Researcher: The target is DNA-deoxyinosine glycosylase from an Acholeplasmataceae bacterium, with this sequence: MEKLFHPLPPVYDENTKVLILGSFPSVKSREAKFFYMNPKNRFFQVLSALLEENLVVASIEEKVRILLKHGIGIFDVIKSCKIKGSQDASITDVEVNDLETIIRETKVEKIFLNGNLAYKLFLKYFSQFSHIAHPLPSTSPANAQYNLSDLMEKWKVILK

The starting minibinder is: QLSKRQRLLEIFDRMKKKNGGNLSAQDFFSIFYGPEEAAEYADQFKSVKDGVKDPKDLEEAVENDPEVKKMFDKLAKIFDEIEN

Folding the sequences together gives this model.
Amino acid sequence: MEKLFHPLPPVYDENTKVLILGSFPSVKSREAKFFYMNPKNRFFQVLSALLEENLVVASIEEKVRILLKHGIGIFDVIKSCKIKGSQDASITDVEVNDLETIIRETKVEKIFLNGNLAYKLFLKYFSQFSHIAHPLPSTSPANAQYNLSDLMEKWKVILK
Amino acid sequence: QLSKRQRLLEIFDRMKKKNGGNLSAQDFFSIFYGPEEAAEYADQFKSVKDGVKDPKDLEEAVENDPEVKKMFDKLAKIFDEIEN
Repeated sequence: MEKLFHPLPPVYDENTKVLILGSFPSVKSREAKFFYMNPKNRFFQVLSALLEENLVVASIEEKVRILLKHGIGIFDVIKSCKIKGSQDASITDVEVNDLETIIRETKVEKIFLNGNLAYKLFLKYFSQFSHIAHPLPSTSPANAQYNLSDLMEKWKVILK
Repeated sequence: QLSKRQRLLEIFDRMKKKNGGNLSAQDFFSIFYGPEEAAEYADQFKSVKDGVKDPKDLEEAVENDPEVKKMFDKLAKIFDEIEN
């Protein structure tokens, strides 16, 4: 198993109020060079419904513009790890991104963790921010228990 | 029911306006139906592509095409459940 490094820059600006964090990008997202690019991942469908925007068919440039317009930043907790394929359970040797700098450079009021692995790692390495950290059910297709309607119901809390 | 359909038509209209008026009904449904579910409704997506570009055209298609109605009402129910 090789060590992998997070290949994507974070999406945020000084006006970001909500930060959404996953664990580590999928194979398809790394290949497409953007977050949540597995076509079965419901992230952009959920946000499209909640924001009433078209994030699904939008270009990467438009996805970024729309996210920032709504005060939403995205990134992941893991900077580097050893992983087998896209299997979260195989993740070892974790090094985390410098999320503290992002939080200090923005107006972040709430942090939402997309899935349990991201949440557990965030609490482990960034416990000083636990009071603004909230878990959400994963938008990954691996979370088969949650259909789109279930995800939208849980994720609507991001619309402060 | 009528209020659920009216809400979904209003959502479609708002999203269309945010997309510079270029959001077709097919585009709208494609956002919310993932690739597996979209395959189930592939014929319905085709039937709305050529002339269904504003809320009135979509409402007419819903009234005149039982398969479009099924697809539309399913989505209307999803949005109604979120409002609760």

Modeller: Everything said here about structures and binding comes from computed predictions, not from measurements.

Researcher: What does Phe32Leu do to the binder?

Modeller: Predicted affinity falls sharply. In the parent, meaning the best design so far, Phe32 in helix 2 rests against target Ala49, and its backbone hydrogen-bonds to target Gln45. With leucine, the binder has no reliable placement on the target. Leucine is still hydrophobic, so the loss may reflect the missing bulk and flat face of the ring.

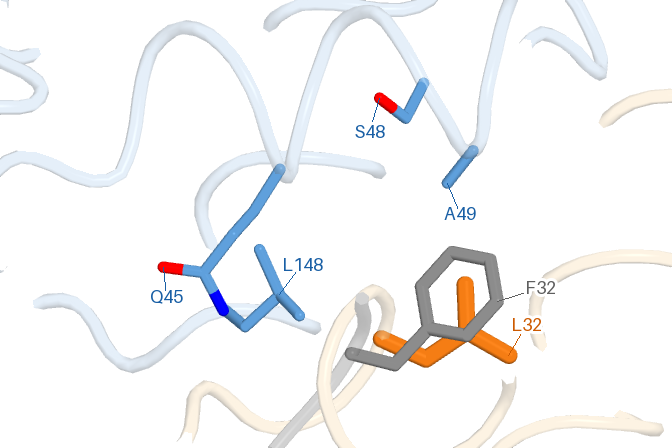
Binder Phe32Leu beside target Gln45, Ser48, Ala49 and Leu148, with the old side chain in gray, the new one in orange and the target's residues in blue. Only one of the repeated predictions is pictured each time, with dashes for its possible hydrogen bonds; the description keeps to bonds found in a majority of the models.

Researcher: And Phe32Thr?

Modeller: Predicted affinity is lower, and again the placement is uncertain. Small, polar threonine probably cannot cover target Ala49 as the ring does. Why it costs less than leucine is unclear, but both results suggest a preference for phenylalanine.

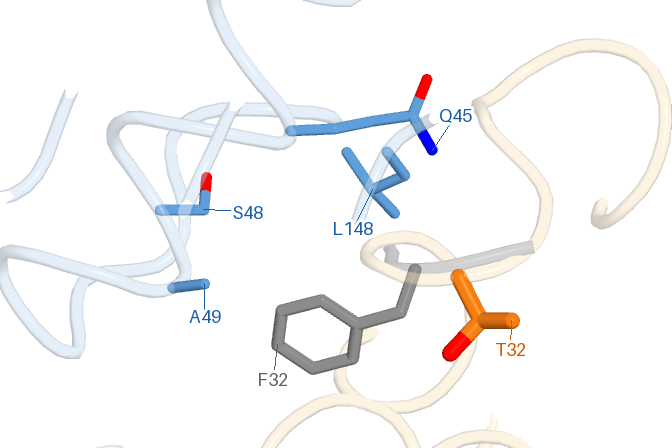
Binder Phe32Thr with target Gln45, Ser48, Ala49 and Leu148.

Researcher: How does Ile31Tyr + Phe32Met + Ile78Lys compare with the parent?

Modeller: Its predicted affinity is far lower. The parent's Ile31 lies against target Asn54 and Val56, with a backbone hydrogen bond to Gln45, while its Ile78, in helix 5, meets target Ser149 and Met152. This candidate enlarges residue 31, removes the ring at 32 and puts a charge into a largely nonpolar contact at 78. No dependable complex emerges, and any of these substitutions could be responsible.

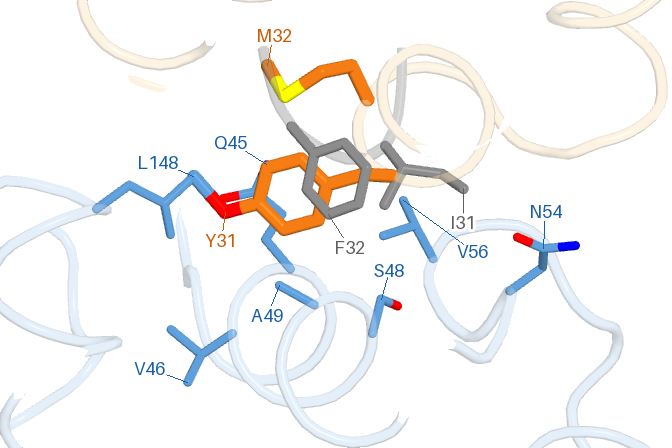
Binder Ile31Tyr and Phe32Met among target Gln45, Ser48, Ala49, Asn54 and Val56.

Researcher: What about Phe79Ile?

Modeller: Predicted affinity falls a long way. Binder Phe79, in helix 5, touches both Ala49 and Met152 of the target, bridging two helices. With isoleucine the binding arrangement becomes uncertain. I infer that a shorter, branched side chain cannot fill the same space.

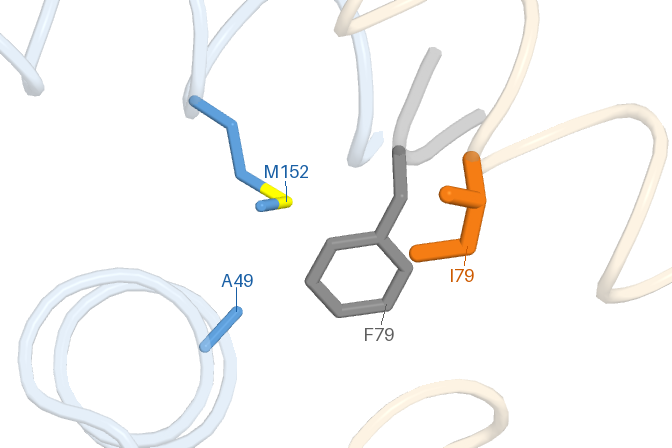
Binder Phe79Ile next to target Ala49 and Met152.

Researcher: How does Gly34Lys fare?

Modeller: Predicted affinity falls. Gly34, in the binder loop after helix 2, only grazes target Gln45, and lysine finds no lasting partner. Binder Ile11 gains target Glu52 and binder Leu23 gains target Asn54, while Ile31 trades Asn54 for Ser48. In helix 5, Phe79 leaves target Met152 and Ile82 loses its backbone hydrogen bond to target Lys156. Glycine may allow a turn that lysine strains.

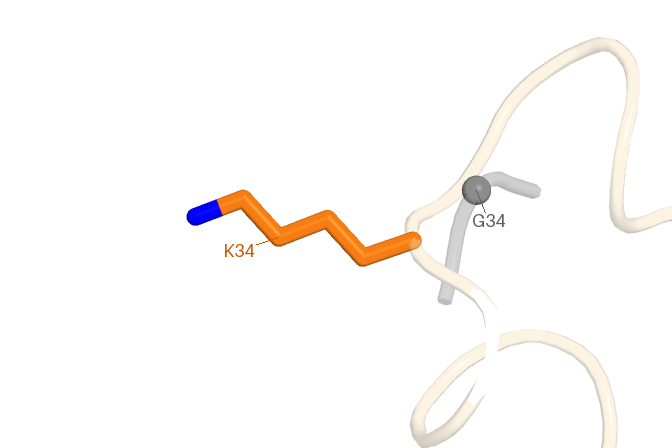
Binder Gly34Lys, with the old binder overlaid on the new pose and no target residue near enough to draw.

Researcher: What happens with Ile31Met?

Modeller: There is a large fall in predicted affinity. Isoleucine sits against Asn54 and Val56 in a target loop, whereas the methionine candidate has no trustworthy docked position. Both side chains are nonpolar, so isoleucine's compact, branched shape probably matters more than greasiness alone.

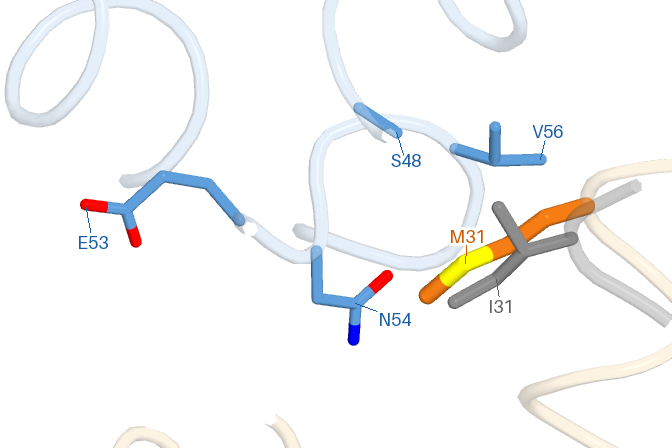
Binder Ile31Met near target Ser48, Glu53, Asn54 and Val56.

Researcher: And Glu81Ala?

Modeller: Predicted affinity rises, and this candidate becomes the parent. Glu81, in binder helix 5, hydrogen-bonds to target Ser149, while alanine just brushes Ser149, Glu153 and Lys156. Binder Phe79 loses target Met152, and Ile82 loses its backbone bond to Lys156. Helix 1 gains, however: Ile11 meets target Glu52, Met15 meets target Glu53, and Lys18 forms a salt bridge with Glu53. Removing a negative charge near target Glu153 may be worth more than the lost hydrogen bond.

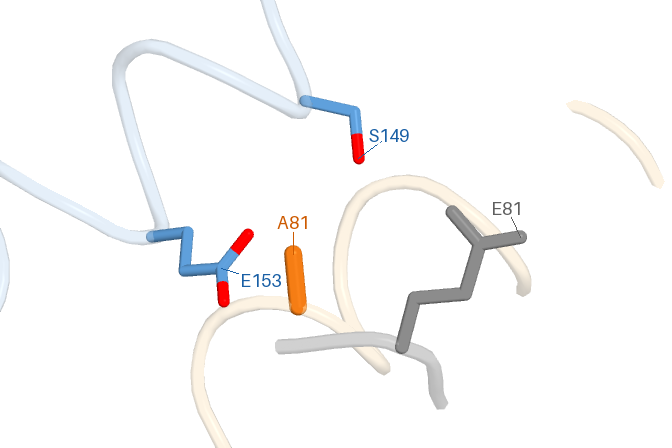
Binder Glu81Ala beside target Ser149 and Glu153.

Researcher: What does Tyr33Phe do on that parent?

Modeller: Predicted affinity is essentially unchanged, so the parent stays. Binder Tyr33, in helix 2, skims target Gln45, and phenylalanine makes no persistent contact. Binder Phe32 gives up target Gln45 and Ser48 for Leu148, Ala81 reaches target Met152, and the salt bridge from Lys18 to target Glu53 goes. The tyrosine hydroxyl seems dispensable.

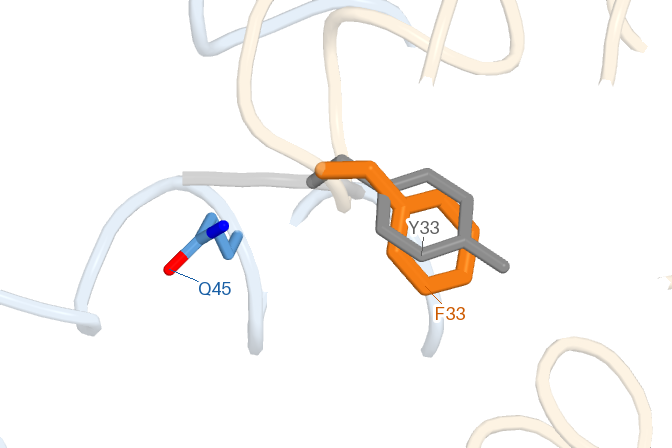
Binder Tyr33Phe with target Gln45.

Researcher: How about Glu59Pro + Asp65Asn + Met71Val?

Modeller: Predicted affinity holds about level, and the substitutions are not kept. These positions, in binder helix 4, the following loop and helix 5, stay clear of the target before and after. Binder Leu23 picks up target Asn54, and the Lys77 backbone bonds to target Ser149. That may offset Lys18 losing target Glu53 and Phe32 losing target Gln45 and Ser48.

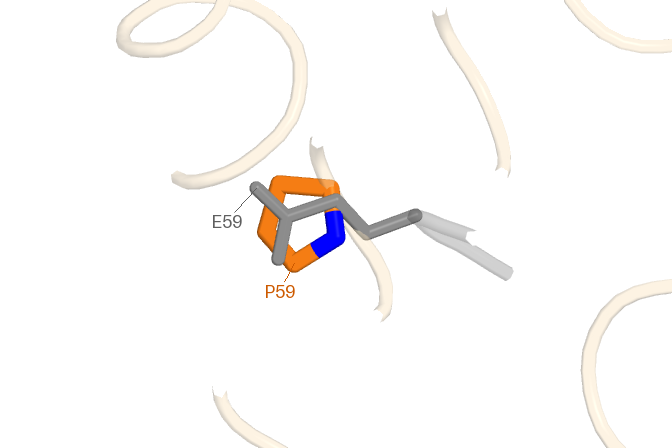
Binder Glu59Pro, with no target residue within drawing range.

Researcher: What comes of Gln6Glu + Asp27Gln + Tyr33Phe?

Modeller: Predicted affinity is much lower. Binder residue 6, in helix 1, is away from the target in either form. Gln27, in helix 2, newly grazes target Val57, and residue 33 still skims target Gln45. The losses are in helix 1, where Ile11 lets go of target Glu52, and Met15 and Lys18 let go of Glu53. Tyr33Phe is neutral alone, which points to the other substitutions or to the combination.

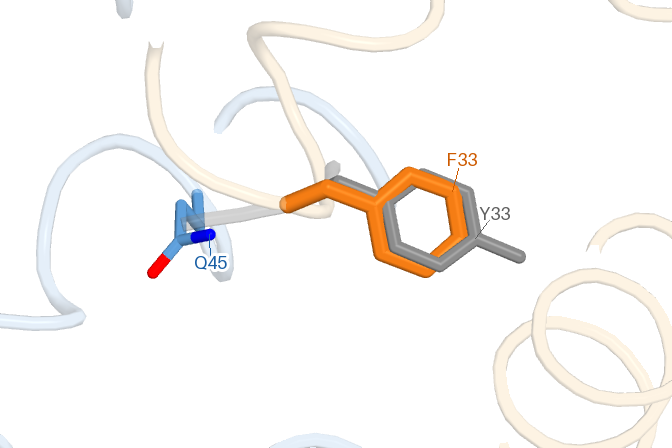
Binder Tyr33Phe, one of this candidate's substitutions, near target Gln45.

Researcher: What is the effect of Ile31Leu?

Modeller: Predicted affinity falls steeply. Leucine keeps the contacts with target Asn54 and Val56, and its backbone bonds to target Gln45. Neighbouring binder Phe32 loses Gln45 and Ser48 while gaining target Leu148, and binder Ala81 gains target Met152. Similar shifts are harmless with Tyr33Phe, so the contacts don't explain the drop. As with methionine, I suspect that the side chain's exact shape matters.

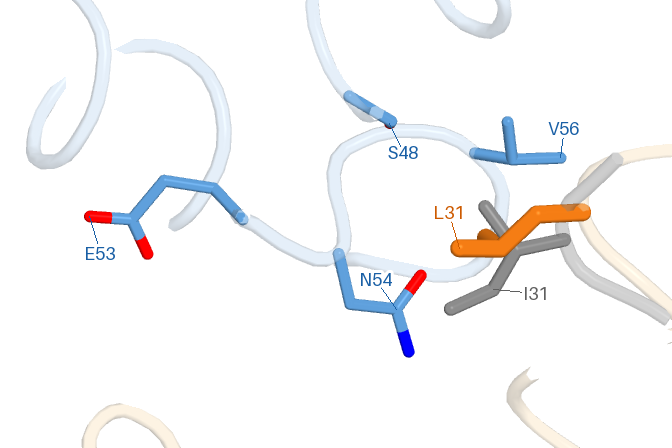
Binder Ile31Leu with target Ser48, Glu53, Asn54 and Val56.

Researcher: And Asp27Gln + Tyr33Phe + Asp43Glu?

Modeller: Predicted affinity is lower. Binder Gln27 lightly touches target Val57, Phe33 stays at the edge of target Gln45, and residue 43, in helix 3, remains off the interface. Binder Leu23 gains target Asn54, but Lys18 loses its salt bridge to target Glu53 and Phe32 loses target Ser48. The same losses occur in neutral candidates, so the cause is unresolved.

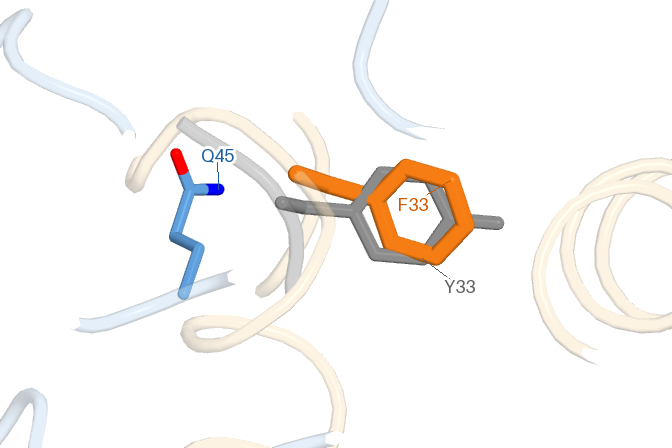
Binder Tyr33Phe, from this combination, beside target Gln45.

Researcher: How does Arg14Leu + Ile31Val + Phe32Ile do?

Modeller: Predicted affinity falls heavily, and the complex cannot be modelled with confidence. Leucine cannot make the salt bridge that binder Arg14, in helix 1, forms with target Glu52. Valine offers less surface to target Asn54 and Val56, and isoleucine removes the ring from target Ser48 and Ala49. Each is a plausible cost, but they cannot be separated.

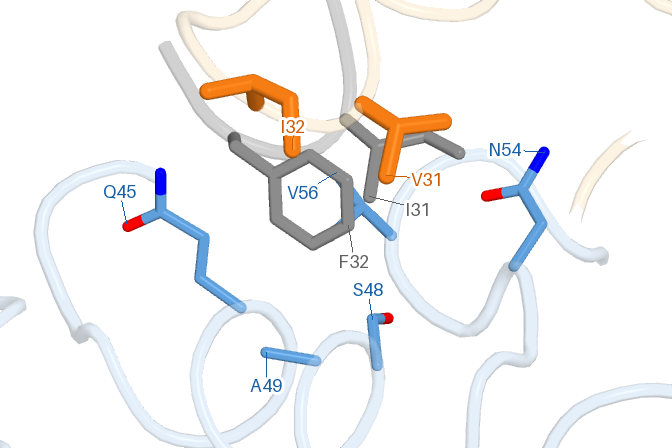
Binder Phe32Ile and Ile31Val, with the candidate overlaid on the parent's pose, near target Gln45, Ser48, Ala49, Asn54 and Val56.

Researcher: What about Phe29Met?

Modeller: Predicted affinity is higher, making this the new parent. Neither side chain at this helix 2 position holds a contact with the target, but its neighbours rearrange. Binder Leu23 meets target Asn54, Asp27 meets target Val57, and Ile31 moves from target Asn54 and Val56 to Ser48. The backbone bond from binder Phe32 to target Gln45 disappears. Flexible methionine may let helix 2 settle differently, an indirect benefit.

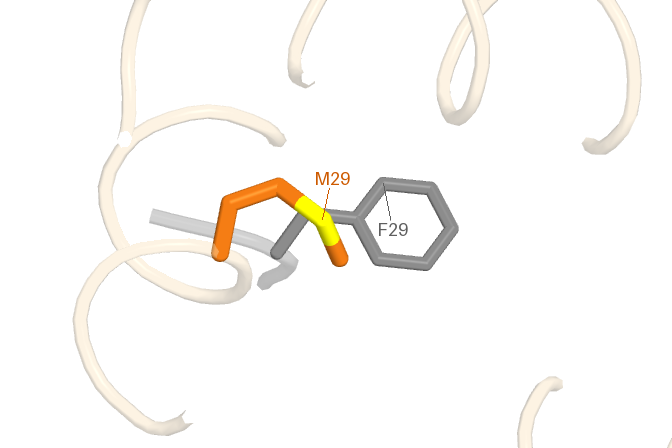
Binder Phe29Met, with no target residue close enough to show.

Researcher: What does Leu8Val + Asp27Gln + Ala81Val give?

Modeller: Predicted affinity rises strongly, and all three substitutions pass into the parent. Binder residue 8, in helix 1, stays out of contact. Gln27 keeps the contact aspartate has with target Val57 and adds Asn54. Val81 keeps the parent's backbone hydrogen bond to target Lys156 and adds side-chain contact with Met152 and Glu153, although binder Asn84 loses its own backbone bond to Lys156.

Valine plausibly adds nonpolar surface without restoring the charge, and glutamine has a longer reach than aspartate. No single substitution can take the credit, especially as Asp27Gln also appears in candidates with lower predicted affinity.

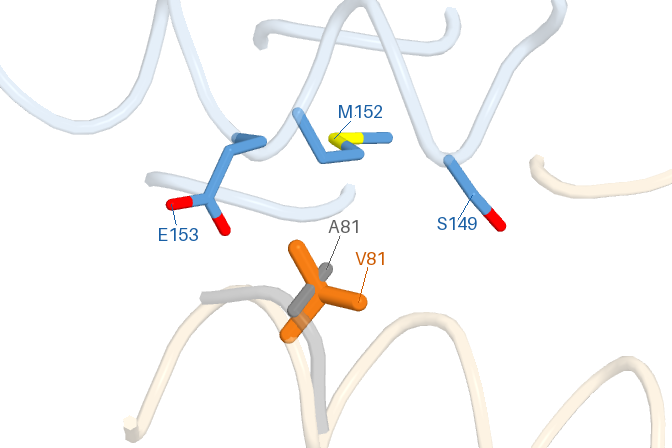
Binder Ala81Val with target Ser149, Met152 and Glu153.

Researcher: How does Lys18Arg + Ile31Gln + Ile82Met fare?

Modeller: Predicted affinity is far lower. Binder Arg18 keeps the salt bridge to target Glu53, but loses lysine's hydrogen bonds to the backbone of target Leu51 and Glu52 and comes near the like charge of target Lys69. Gln31 hydrogen-bonds to target Ser48 and the Val56 backbone and touches Asn54, giving up Gln45 and Ala49. Met82, in helix 5, retains target Leu50 and Met152 but also loses Ala49.

Elsewhere, binder Met15 shifts from target Glu53 to Asn54, where binder Asn19 joins it, while binder Ser30 and Pro35 lose target Val56 and Pro39, respectively. The new polar contacts apparently fail to repay the repulsion and lost packing, though the blame cannot be divided.

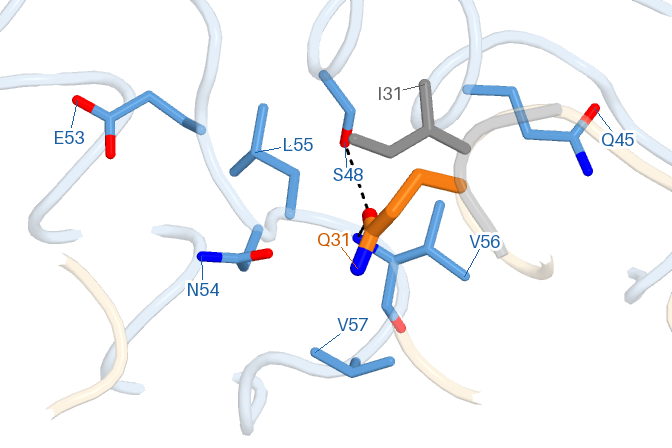
Binder Ile31Gln among target Gln45, Ser48, Asn54, Val56 and Val57.

Researcher: And Leu23Val?

Modeller: Predicted affinity stays about the same, and the parent is retained. Leu23, in the binder loop before helix 2, leans on target Asn54, and the shorter valine no longer reaches it. That contact appears to contribute little.

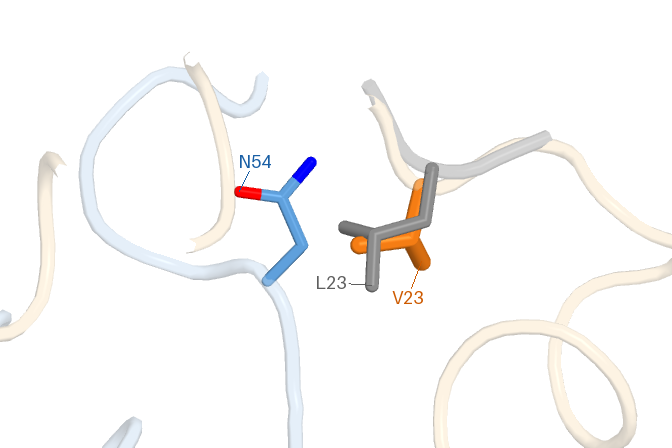
Binder Leu23Val near target Asn54.

Researcher: Which design is best overall?

Modeller: The one carrying Leu8Val + Asp27Gln + Phe29Met + Glu81Val relative to the start. Its predicted affinity is far higher, and its interface is modelled with confidence. Its sequence is: QLSKRQRVLEIFDRMKKKNGGNLSAQQFMSIFYGPEEAAEYADQFKSVKDGVKDPKDLEEAVENDPEVKKMFDKLAKIFDVIEN

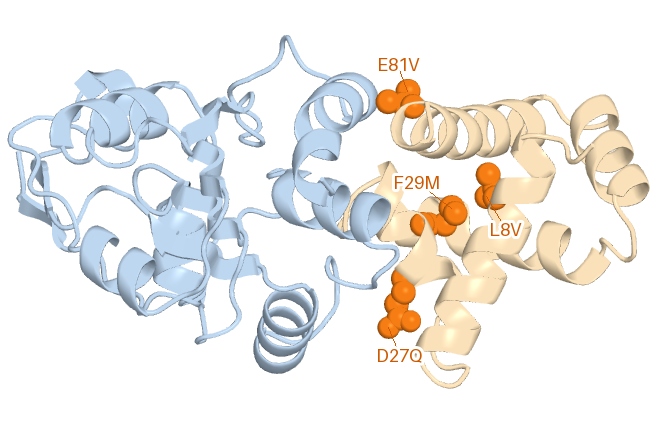
The whole final complex, with the target in pale blue, the binder in pale orange and the side chains that differ from the start as orange spheres.

Researcher: So what does this target want from a binder?

Modeller: The predictions favor nonpolar side chains over target Ala49, Leu50 and Met152, supplied by binder Ile31, Ile78, Phe79, Val81 and Ile82. Shape seems decisive, since even conservative replacements of Ile31 or Phe79 greatly lower predicted affinity. Phenylalanine is also favored at binder position 32, although it has no steady contact in the final complex. Position 81 does best with a small, uncharged residue beside target Glu153.

Around that patch, the favored design pairs opposite charges: binder Arg14 with target Glu52, Lys18 with target Glu53, and Glu36 with target Lys40. Binder Ile11 and Met15 lie against the same acidic loop, while Gln27, Ser30 and Pro35 cover target Asn54, Val56, Val57 and Pro39. These roles are inferred from contacts, without single substitutions to test them.

The predictions also favor methionine at binder position 29 and glycine over lysine at 34, apparently through indirect effects. They argue against reshaping residue 31, removing the rings at 32 or 79, or placing a negative charge at 81.